# Mutations in an antibody Fv modelled against the NURF301-like bromodomain

The target is the bromodomain of the nucleosome-remodeling factor subunit NURF301-like from Caenorhabditis elegans.

Target sequence (residues cited without a prefix): QLTRADYTHVFELLELLLEHRMSTPFRNPVDLNEFPDYEKFIKKPMDLSTITKKVERTEYLYLSQFVNDVNQMFENAKTYNPKGNAVFKCAETMQEVFDKKLIDV

Starting Fv (heavy chain H:, light chain L:, each numbered sequentially): VH: QVQLQQSRAELARPGASVKMSCKASGYTYTLYEMQWVKQRPGQALEWIGYIDLFDGKTKNNQKFKDKATLTADKSSSTAYMQLSSLTSDDSAVYYCARFSLLKSYWGQGTTLTVSS VL: DIVLTQSPAILSVTPGDSVSLSCRASQSVFINLHWYQQRSHESPRLLITYASILASGIPSRFSGNGSGTDFTLNINSVETEDFGMYFCQQRLNDPLTFGGGTKLEIK

Modelled complex:
Amino acid sequence: QLTRADYTHVFELLELLLEHRMSTPFRNPVDLNEFPDYEKFIKKPMDLSTITKKVERTEYLYLSQFVNDVNQMFENAKTYNPKGNAVFKCAETMQEVFDKKLIDV
Amino acid sequence: QVQLQQSRAELARPGASVKMSCKASGYTYTLYEMQWVKQRPGQALEWIGYIDLFDGKTKNNQKFKDKATLTADKSSSTAYMQLSSLTSDDSAVYYCARFSLLKSYWGQGTTLTVSS
Amino acid sequence: DIVLTQSPAILSVTPGDSVSLSCRASQSVFINLHWYQQRSHESPRLLITYASILASGIPSRFSGNGSGTDFTLNINSVETEDFGMYFCQQRLNDPLTFGGGTKLEIK
């Protein structure tokens, strides 16, 4: 059962991610000039700026849609980067922080 | 703190073009779209469009598609708006603005006067 | 285009009065409705965002409610600095649109 998004919670969750010190790799779309093979591995790019624009336009009708985009962003990082890589580690830490906060909301 | 500093007042003749600027400073990670808004004296605000300072993509209100051209210089965090084929209807205060999550930032406005 | 209709056009009050300003959207904007104050010769100032969230630095005598098409800005105990223009804005669909405004003036 999909629950209609509570935008108070969505803003709170998004601000947590944006203000976290490890958010830097996720703040903008991956630059395909810098990483030309990225599209071979990642079929649905996602990043915090894209999520922010969708939140600002109230495009998420259900909380699960917002959560799915956040999870996609971290899964992309864990797919493209080898385990132990700095970006992989940022994704692990940020996912854990997000998951803990999501339970509280 | 985010500040939006706009260029000086402009005086122009009908048929001319003007280009005004909006420089962003104190920038946060989420402030990529720069909005432009027109307000004629004693009238409501009209949305002109925006430019994304990160990727240069624009979106214009259909009403202004042949009037306003939006550009940006990412390195200086400056947005520009060029108004063409000026008429007296273009006399107004023009604002740049950023609408970000729970906040709204506005420049001080640039007054354009179009007179013969 | 989503049309925002504000009423009344002019509201004359005495400091200390409490007032409500209306904004109606021609189609649902969900909660994506924002309220601004504009004093003479100044840039707009955000008061309420996403229908009901008080903007930073705004006195608690301001509040907002509504969802969908009908929205209200409330000012509890109007102060002399509150006189000026009030606009609503929707940010759900392009083109972004503003209401025609309500002028709050001293009686």
């Amino acid at each position: 059962q999909l629950t209609r998004a509570d935008y108070t919670h969505v803003f709170e969750l998004l601000e947590l991610l944006l203000e976290h010190r490890m958010s830097t790799p996720f703040r903008n779309p991956v630059d395909l000039n810098e990483f030309p093979d990225y599209e071979k591995f990642i079929k649905k790019p996602m990043d915090l700026s894209t999520i922010t624009k969708k939140v600002e336009r109230t495009e998420y009708l259900y909380l699960s849609q917002f959560v799915n985009d956040v999870n996609q962003m971290f899964e992309n990082a864990k797919t493209y980067n080898p385990k132990g890589n700095a970006v992989f580690k940022c994704a692990e830490t940020m996912q854990e922080v997000f998951d803990k906060k999501l339970i509280d909301v | 703190q985010v500040q939006l500093q706009q260029s000086r007042a402009e005086l122009a003749r009908p048929g001319a073009s003007v280009k005004m600027s909006c420089k962003a400073s104190g920038y946060t990670y989420t402030l990529y779209e720069m909005q432009w808004v027109k307000q004629r004296p004693g009238q409501a605000l009209e949305w002109i469009g925006y430019i994304d300072l990160f990727d240069g993509k624009t979106k214009n209100n259909q009403k202004f598609k042949d009037k306003a051209t939006l550009t940006a210089d990412k390195s200086s965090s400056t947005a520009y708006m060029q108004l063409s084929s000026l008429t007296s209807d273009d006399s107004a205060v023009y604002y740049c603005a950023r609408f970000s999550l729970l906040k709204s930032y506005w420049g001080q406005g640039t007054t354009l006067t179009v007179s013969s | 285009d989503i049309v925002l209709t504000q009423s009344p056009a002019i509201l004359s009050v005495t400091p200390g009065d409490s007032v409500s300003l209306s904004c109606r959207a021609s189609q649902s904007v969900f909660i994506n409705l924002h309220w601004y104050q504009q004093r003479s010769h100044e840039s707009p100032r955000l008061l309420i965002t996403y229908a009901s969230i008080l903007a930073s630095g705004i006195p608690s005598r301001f509040s907002g409610n509504g969802s969908g098409t009908d929205f209200t800005l409330n000012i509890n105990s109007v102060e002399t600095e509150d006189f000026g223009m009030y606009f609503c804005q929707q940010r759900l669909n392009d083109p972004l649109t503003f209401g025609g405004g309500t002028k709050l003036e001293i009686k």

All structures and binding outcomes are predictions from a modelled interface, not measurements.

## Trial 1

Mutating H:serine 100 to histidine, L:asparagine 32 to aspartate and L:arginine 91 to glutamate sends computed binding far down from the starting design. L:Asn32 originally hydrogen-bonds to Thr58 and the Glu56 backbone, while the other two barely reach the target. The variant cannot be placed reliably. Aspartate cannot donate a hydrogen bond to a backbone carbonyl, and added negative charge near Glu56 may also hurt.

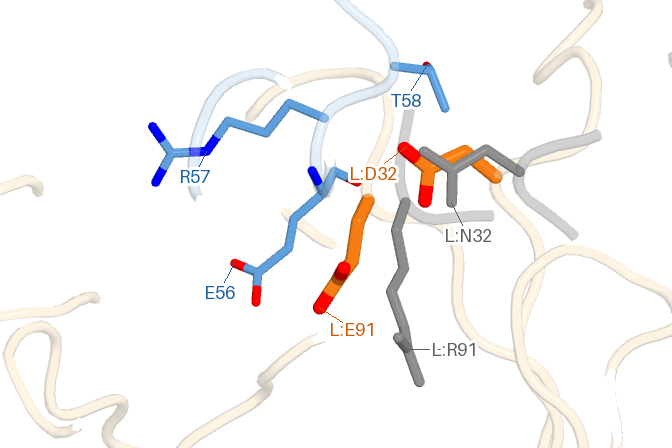
L:Asn32 to aspartate and L:Arg91 to glutamate beside Glu56, Arg57 and Thr58, with old side chains gray, new ones orange and target residues blue. Here and below, any dashes link polar atoms that lie close in one sampled model; the description keeps to bonds found in a majority of the models.

## Trial 2

With H:phenylalanine 54 to histidine, H:leucine 102 to methionine and L:phenylalanine 30 to asparagine, the design ranks far worse. H:Met102 still meets Phe11, but H:His54 loses Pro29, and L:Asn30 gives up the aromatic packing against Tyr7 and Thr58. Hydrogen bonds from H:Leu101 to Glu56 and L:Asn32 to Thr58 also disappear, suggesting a wider loosening.

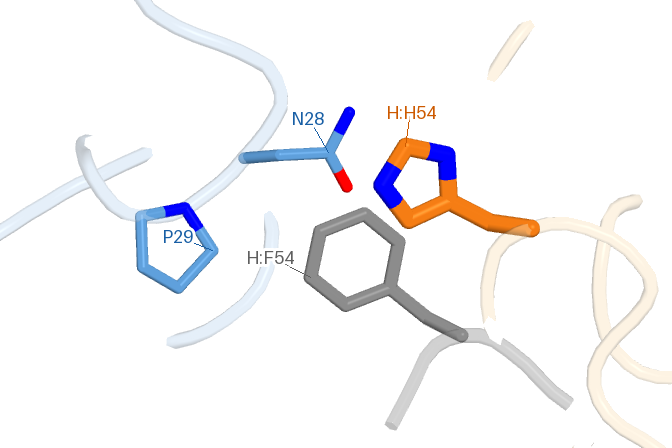
H:Phe54 to histidine, with Asn28 and Pro29.

## Trial 3

Changing H:serine 100 to lysine, L:asparagine 32 to tyrosine and L:leucine 92 to asparagine lowers computed binding sharply. No dependable pose emerges, so the new contacts are unknown. H:Ser100 and L:Leu92 only graze the target, whereas L:Asn32 bonds to Glu56 and Thr58 in a space that may be too tight for tyrosine.

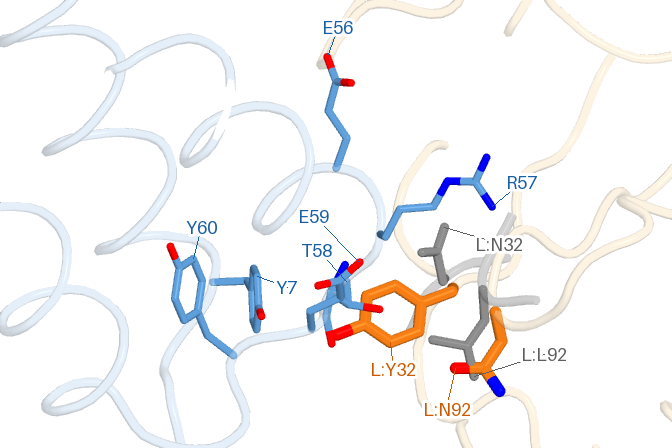
L:Asn32 to tyrosine and L:Leu92 to asparagine, overlaid on the earlier pose near Glu56, Arg57 and Thr58.

## Trial 4

Mutating H:tyrosine 29 to arginine, H:phenylalanine 54 to tryptophan and L:aspartate 94 to threonine leaves computed binding about level. H:Arg29 exchanges contact with Arg27 for a Glu15 salt bridge and packing against Leu18, while H:Trp54 keeps Asn28 and Pro29. L:Thr94 loses the salt bridge to Arg57, perhaps cancelling the gain.

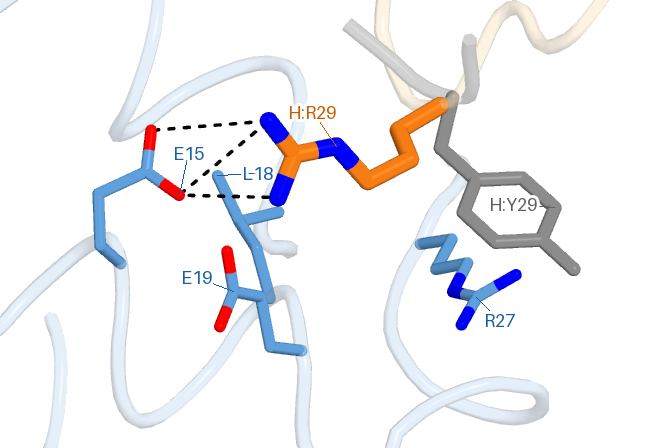
H:Tyr29 to arginine, with Glu15, Leu18, Glu19 and Arg27.

## Trial 5

The combination of H:tyrosine 29 to leucine, H:leucine 101 to histidine and L:asparagine 32 to histidine ranks far worse. Its position on the target is uncertain. H:Leu101, in CDR-H3, normally rests against Phe11, Thr52 and Glu56, where a polar ring may fit poorly. Replacing the hydrogen-bonding L:Asn32 could matter as much.

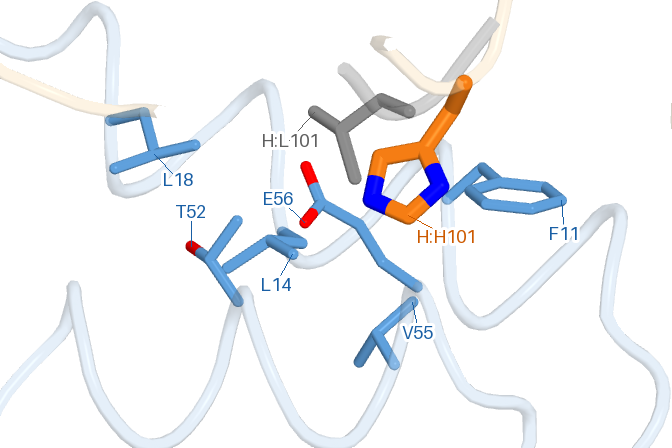
H:Leu101 to histidine, overlaid on the earlier pose near Phe11, Thr52 and Glu56.

## Trial 6

After H:tyrosine 29 to phenylalanine and H:phenylalanine 54 to glutamate, computed binding goes down. H:Phe29 loses Arg27, and H:Glu54 retains Asn28 but not Pro29. A new contact between L:Ile31 and Arg4 apparently does not make up for the reduced heavy-chain packing.

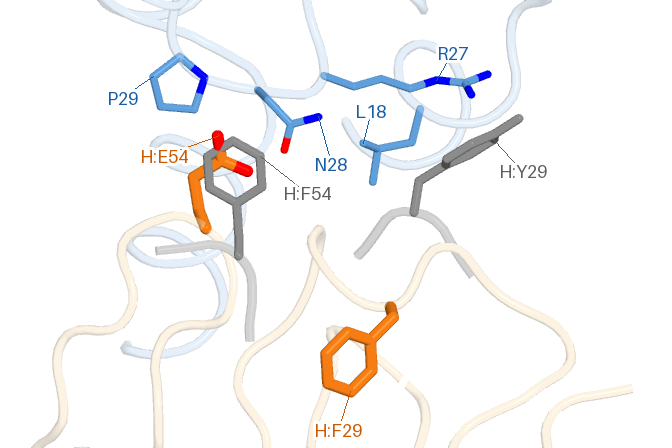
H:Phe54 to glutamate and H:Tyr29 to phenylalanine, with Arg27, Asn28 and Pro29.

## Trial 7

With H:threonine 30 to serine and H:phenylalanine 54 to asparagine, the rank is essentially unchanged. H:Ser30 meets Arg27 instead of Thr52, H:Asn54 only brushes Asn28, and L:Asn32 stops packing against Thr58. The aromatic ring at H:54 therefore seems dispensable.

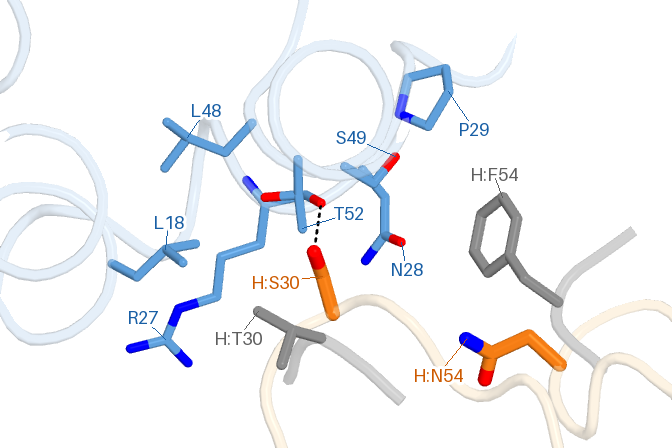
H:Thr30 to serine and H:Phe54 to asparagine, with Arg27, Asn28, Pro29 and Thr52.

## Trial 8

Mutating H:leucine 31 to histidine and L:leucine 96 to isoleucine raises computed binding, and this variant replaces the starting design as the running best. Where leucine has no stable partner, H:His31 in CDR-H1 packs against Glu56 and hydrogen-bonds to it. H:Tyr29 gains Leu18, while L:Ile96 loses a marginal contact with Arg57. Pairing a donor with the carboxylate plausibly helps, although neither mutation is tested alone.

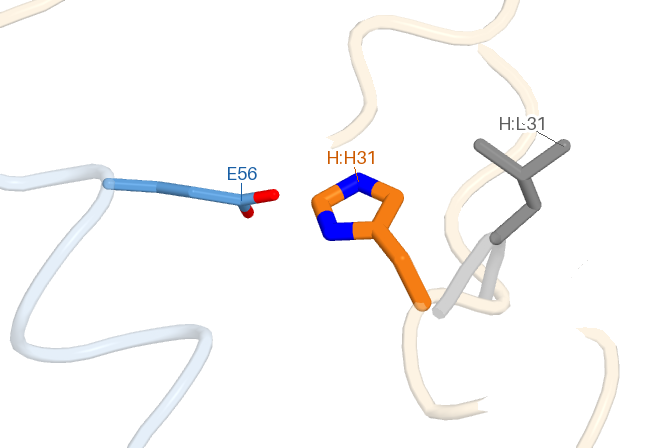
H:Leu31 to histidine, with Glu56.

## Trial 9

The pair H:phenylalanine 54 to histidine and L:tyrosine 50 to tryptophan ranks worse than the running best. H:His54 gains packing and a backbone hydrogen bond at Pro29. L:Trp50 keeps Phe11 and Glu56 but loses Thr58 and the bond to the Glu56 backbone, consistent with a role for the tyrosine hydroxyl. H:His31 and L:Phe30 also lose some packing.

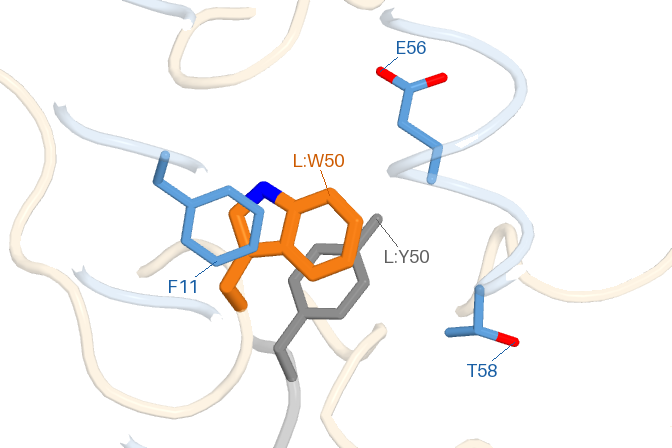
L:Tyr50 to tryptophan, with Phe11, Glu56 and Thr58.

## Trial 10

Changing H:tyrosine 29 to isoleucine and L:phenylalanine 30 to serine makes little difference to computed binding. H:Ile29 loses Leu18, and L:Ser30 trades packing against Tyr7 and Thr58 for a bond to the Glu56 backbone. The pose shifts: H:Ser100 and the H:Leu101 backbone now bond to Glu15, while H:His31 releases Glu56 and H:Tyr32 releases Asn28. These exchanges appear to balance.

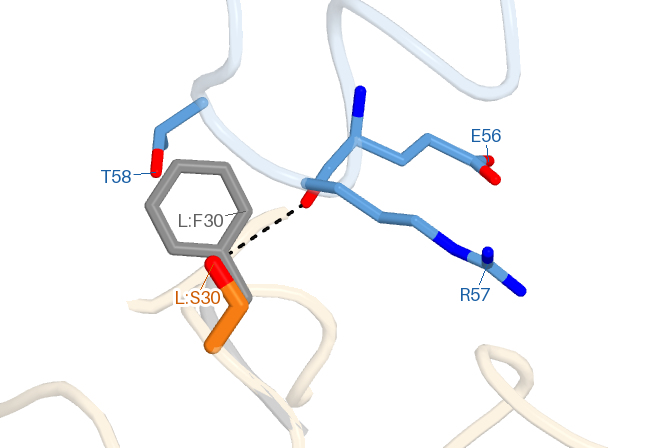
L:Phe30 to serine near Glu56, Arg57 and Thr58, with the old binder overlaid on the new pose.

## Trial 11

Together, H:serine 100 to threonine, L:phenylalanine 30 to lysine and L:leucine 92 to phenylalanine rank better and are carried forward. The Fv shifts so that H:Thr100 and the H:Leu101 backbone hydrogen-bond to Glu15, H:Tyr29 moves from Leu18 to Glu19, and H:His31 leaves Glu56. L:Lys30 makes only glancing contacts, but L:Phe92 lies against Arg57, which leucine hardly reaches. Aromatic rings pair well with arginine, so this contact may complement the Glu15 bonds, which also appear in trial 10 without a net gain.

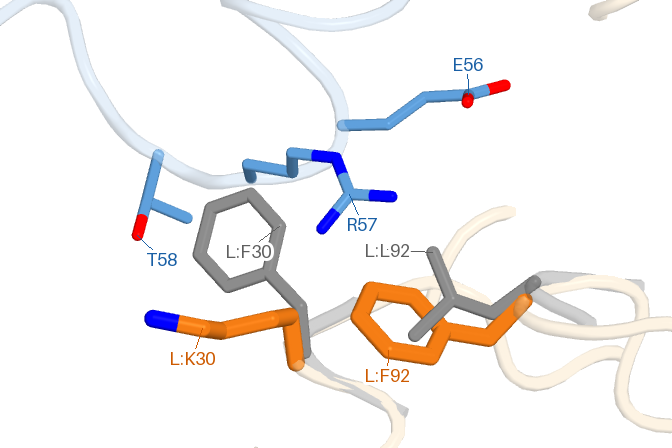
L:Phe30 to lysine and L:Leu92 to phenylalanine near Glu56, Arg57 and Thr58, with the old binder overlaid on the new pose.

## Trial 12

With H:threonine 100 to tyrosine, L:lysine 30 to glutamine and L:phenylalanine 92 to aspartate, computed binding holds roughly steady, and the running best is retained. In a shifted pose, H:100 and H:101 lose their Glu15 bonds and L:92 leaves Arg57. New hydrogen bonds from L:Gln30 and L:Asp92 to Thr58, plus CDR-H1 packing against Arg27 and Leu48, may compensate.

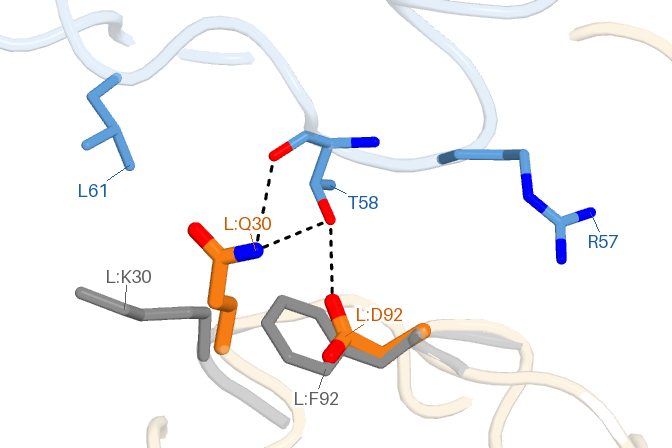
L:Lys30 to glutamine and L:Phe92 to aspartate near Arg57 and Thr58, with the old binder overlaid on the new pose.

## Trial 13

After H:threonine 28 to isoleucine, H:lysine 103 to arginine and L:alanine 51 to valine, computed binding goes up, and all three enter the running best. Their own contacts do not explain this: H:Arg103 keeps lysine's salt bridge to Glu15, and the other two have no stable target partner before or after. The effect may be indirect, since H:Thr30 gains a hydrogen bond to Ser23, H:His31 meets Arg27 and L:Ile31 meets Glu56, although H:Tyr29 leaves Glu19.

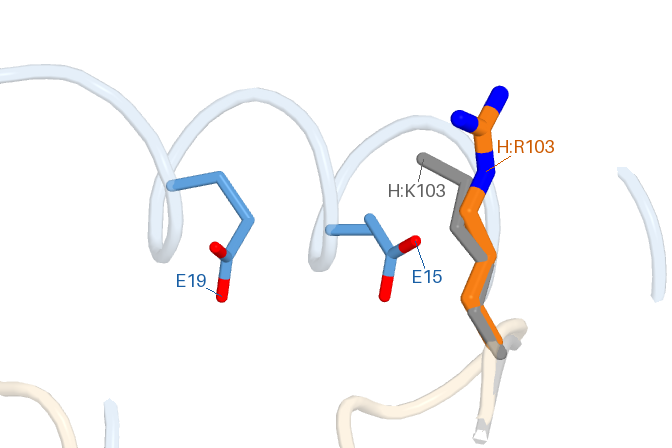
H:Lys103 to arginine, with Glu15 and Glu19.

## Trial 14

The variant with H:arginine 98 to lysine, L:asparagine 32 to serine and L:tyrosine 50 to tryptophan ranks far worse. H:Lys98 loses the Glu19 salt bridge despite keeping its charge, and neither L:Ser32 nor L:Trp50 preserves its hydrogen bond to Glu56. H:Thr30 also moves from Ser23 to Leu18 and Arg27. The target's glutamates seem sensitive to donor reach and geometry.

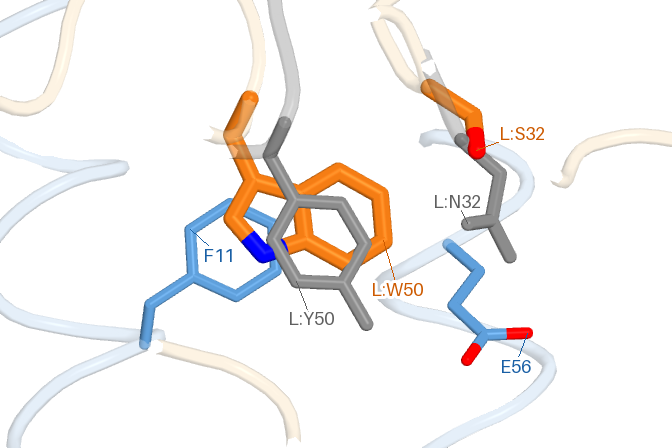
L:Tyr50 to tryptophan and L:Asn32 to serine, with Phe11 and Glu56.

## Trial 15

Mutating H:leucine 101 to isoleucine, L:lysine 30 to tyrosine and L:phenylalanine 92 to arginine brings computed binding down. In a different pose, L:Tyr30 reaches the target's N-terminal residues and L:Arg92 hydrogen-bonds to Thr58 and the Arg57 backbone. H:Ile101 touches Phe11 and Glu56 but loses Leu14, Glu15 and Leu18. Its β-branched shape may suit that helix less well, or the light-chain mutations may drive the rearrangement.

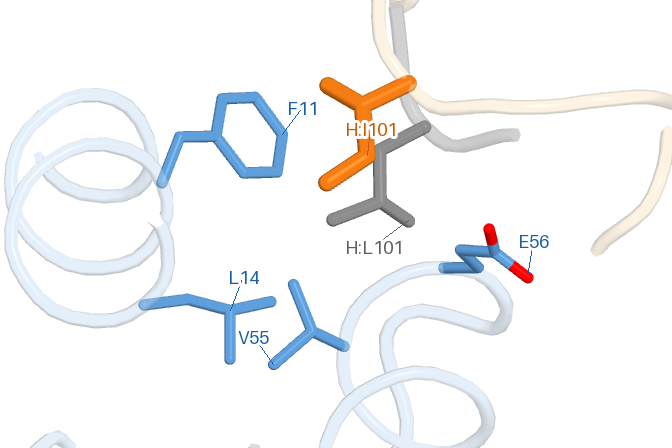
H:Leu101 to isoleucine near Phe11, Leu14 and Glu56, with the old binder overlaid on the new pose.

## Trial 16

With H:tyrosine 29 to phenylalanine and H:threonine 100 to glycine, computed binding falls steeply. H:Phe29 loses Arg21, and H:Gly100 has no side chain to bond to Glu15 or rest against Glu19. The bonds from H:Leu101 to Glu15 and H:Thr30 to Ser23 also go. Glycine may loosen CDR-H3, and new contacts from H:Ile28 and H:His31 apparently cannot compensate.

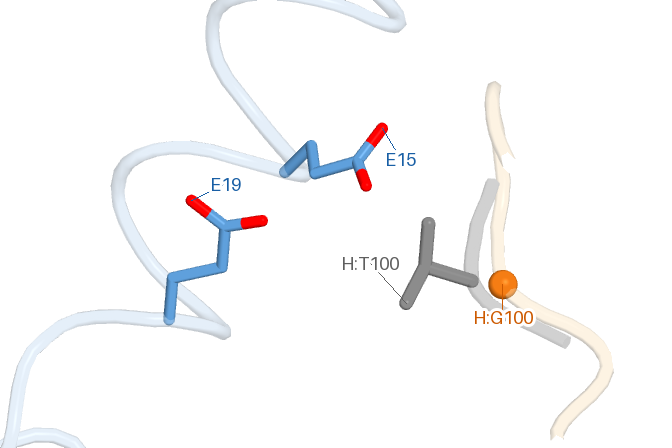
H:Thr100 to glycine, with Glu15 and Glu19.

## Trial 17

Combining H:threonine 100 to aspartate, H:leucine 102 to phenylalanine and L:phenylalanine 92 to tryptophan gives a design that ranks far worse. H:Asp100 loses Glu15 and Glu19, plausibly through charge repulsion. H:Phe102 keeps Phe11 but loses Glu12 and Glu15, and L:Trp92 meets Thr58 instead of Arg57. The displaced Fv gains salt bridges from H:Glu33 and H:Asp52 to Lys53 but sheds CDR-H1 contacts with Arg21, Ser23 and Arg27.

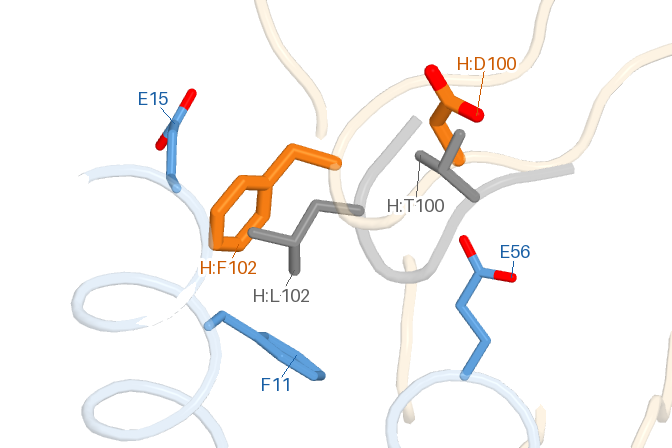
H:Leu102 to phenylalanine and H:Thr100 to aspartate near Phe11, Glu15 and Glu56, with the old binder overlaid on the new pose.

## Final design and target preferences

The overall best is the trial 13 design, which carries the mutations of trials 8, 11 and 13. It ranks far better than the start, and its interface is predicted with confidence.

Final sequence: VH: QVQLQQSRAELARPGASVKMSCKASGYIYTHYEMQWVKQRPGQALEWIGYIDLFDGKTKNNQKFKDKATLTADKSSSTAYMQLSSLTSDDSAVYYCARFTLLRSYWGQGTTLTVSS VL: DIVLTQSPAILSVTPGDSVSLSCRASQSVKINLHWYQQRSHESPRLLITYVSILASGIPSRFSGNGSGTDFTLNINSVETEDFGMYFCQQRFNDPITFGGGTKLEIK

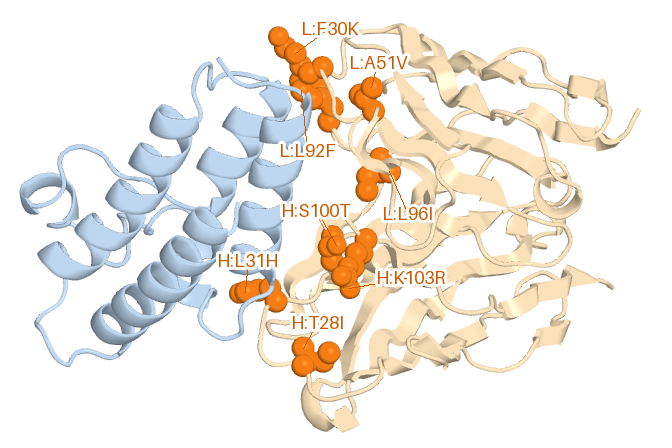
The final complex, with the target pale blue, the binder pale orange and side chains that differ from the start as orange spheres.

The predictions favor hydrophobic packing around Phe11, supplied by leucines at H:101 and H:102, isoleucines at L:31 and L:53, and tyrosine at L:50. Around this patch they favor donors and positive charges facing the glutamates. Glu15 takes H:Thr100, H:Arg103 and the backbones of both leucines, Glu19 takes H:Arg98, and Glu56 takes L:Asn32 and L:Tyr50. At the edges, L:Phe92 and L:Lys30 lie against Arg57, and CDR-H1 meets Arg21, Ser23 and Arg27. H:54 and L:30 accept quite different side chains in some combinations.

The predictions disfavor replacing L:Asn32 or either CDR-H3 leucine, as well as tryptophan at L:50, phenylalanine at H:29, and glycine, histidine, lysine or aspartate at H:100. Because every trial combines mutations, these preferences are inferences. New peripheral contacts at best offset the loss of the Glu15 bonds, so the models favor securing the central contacts first.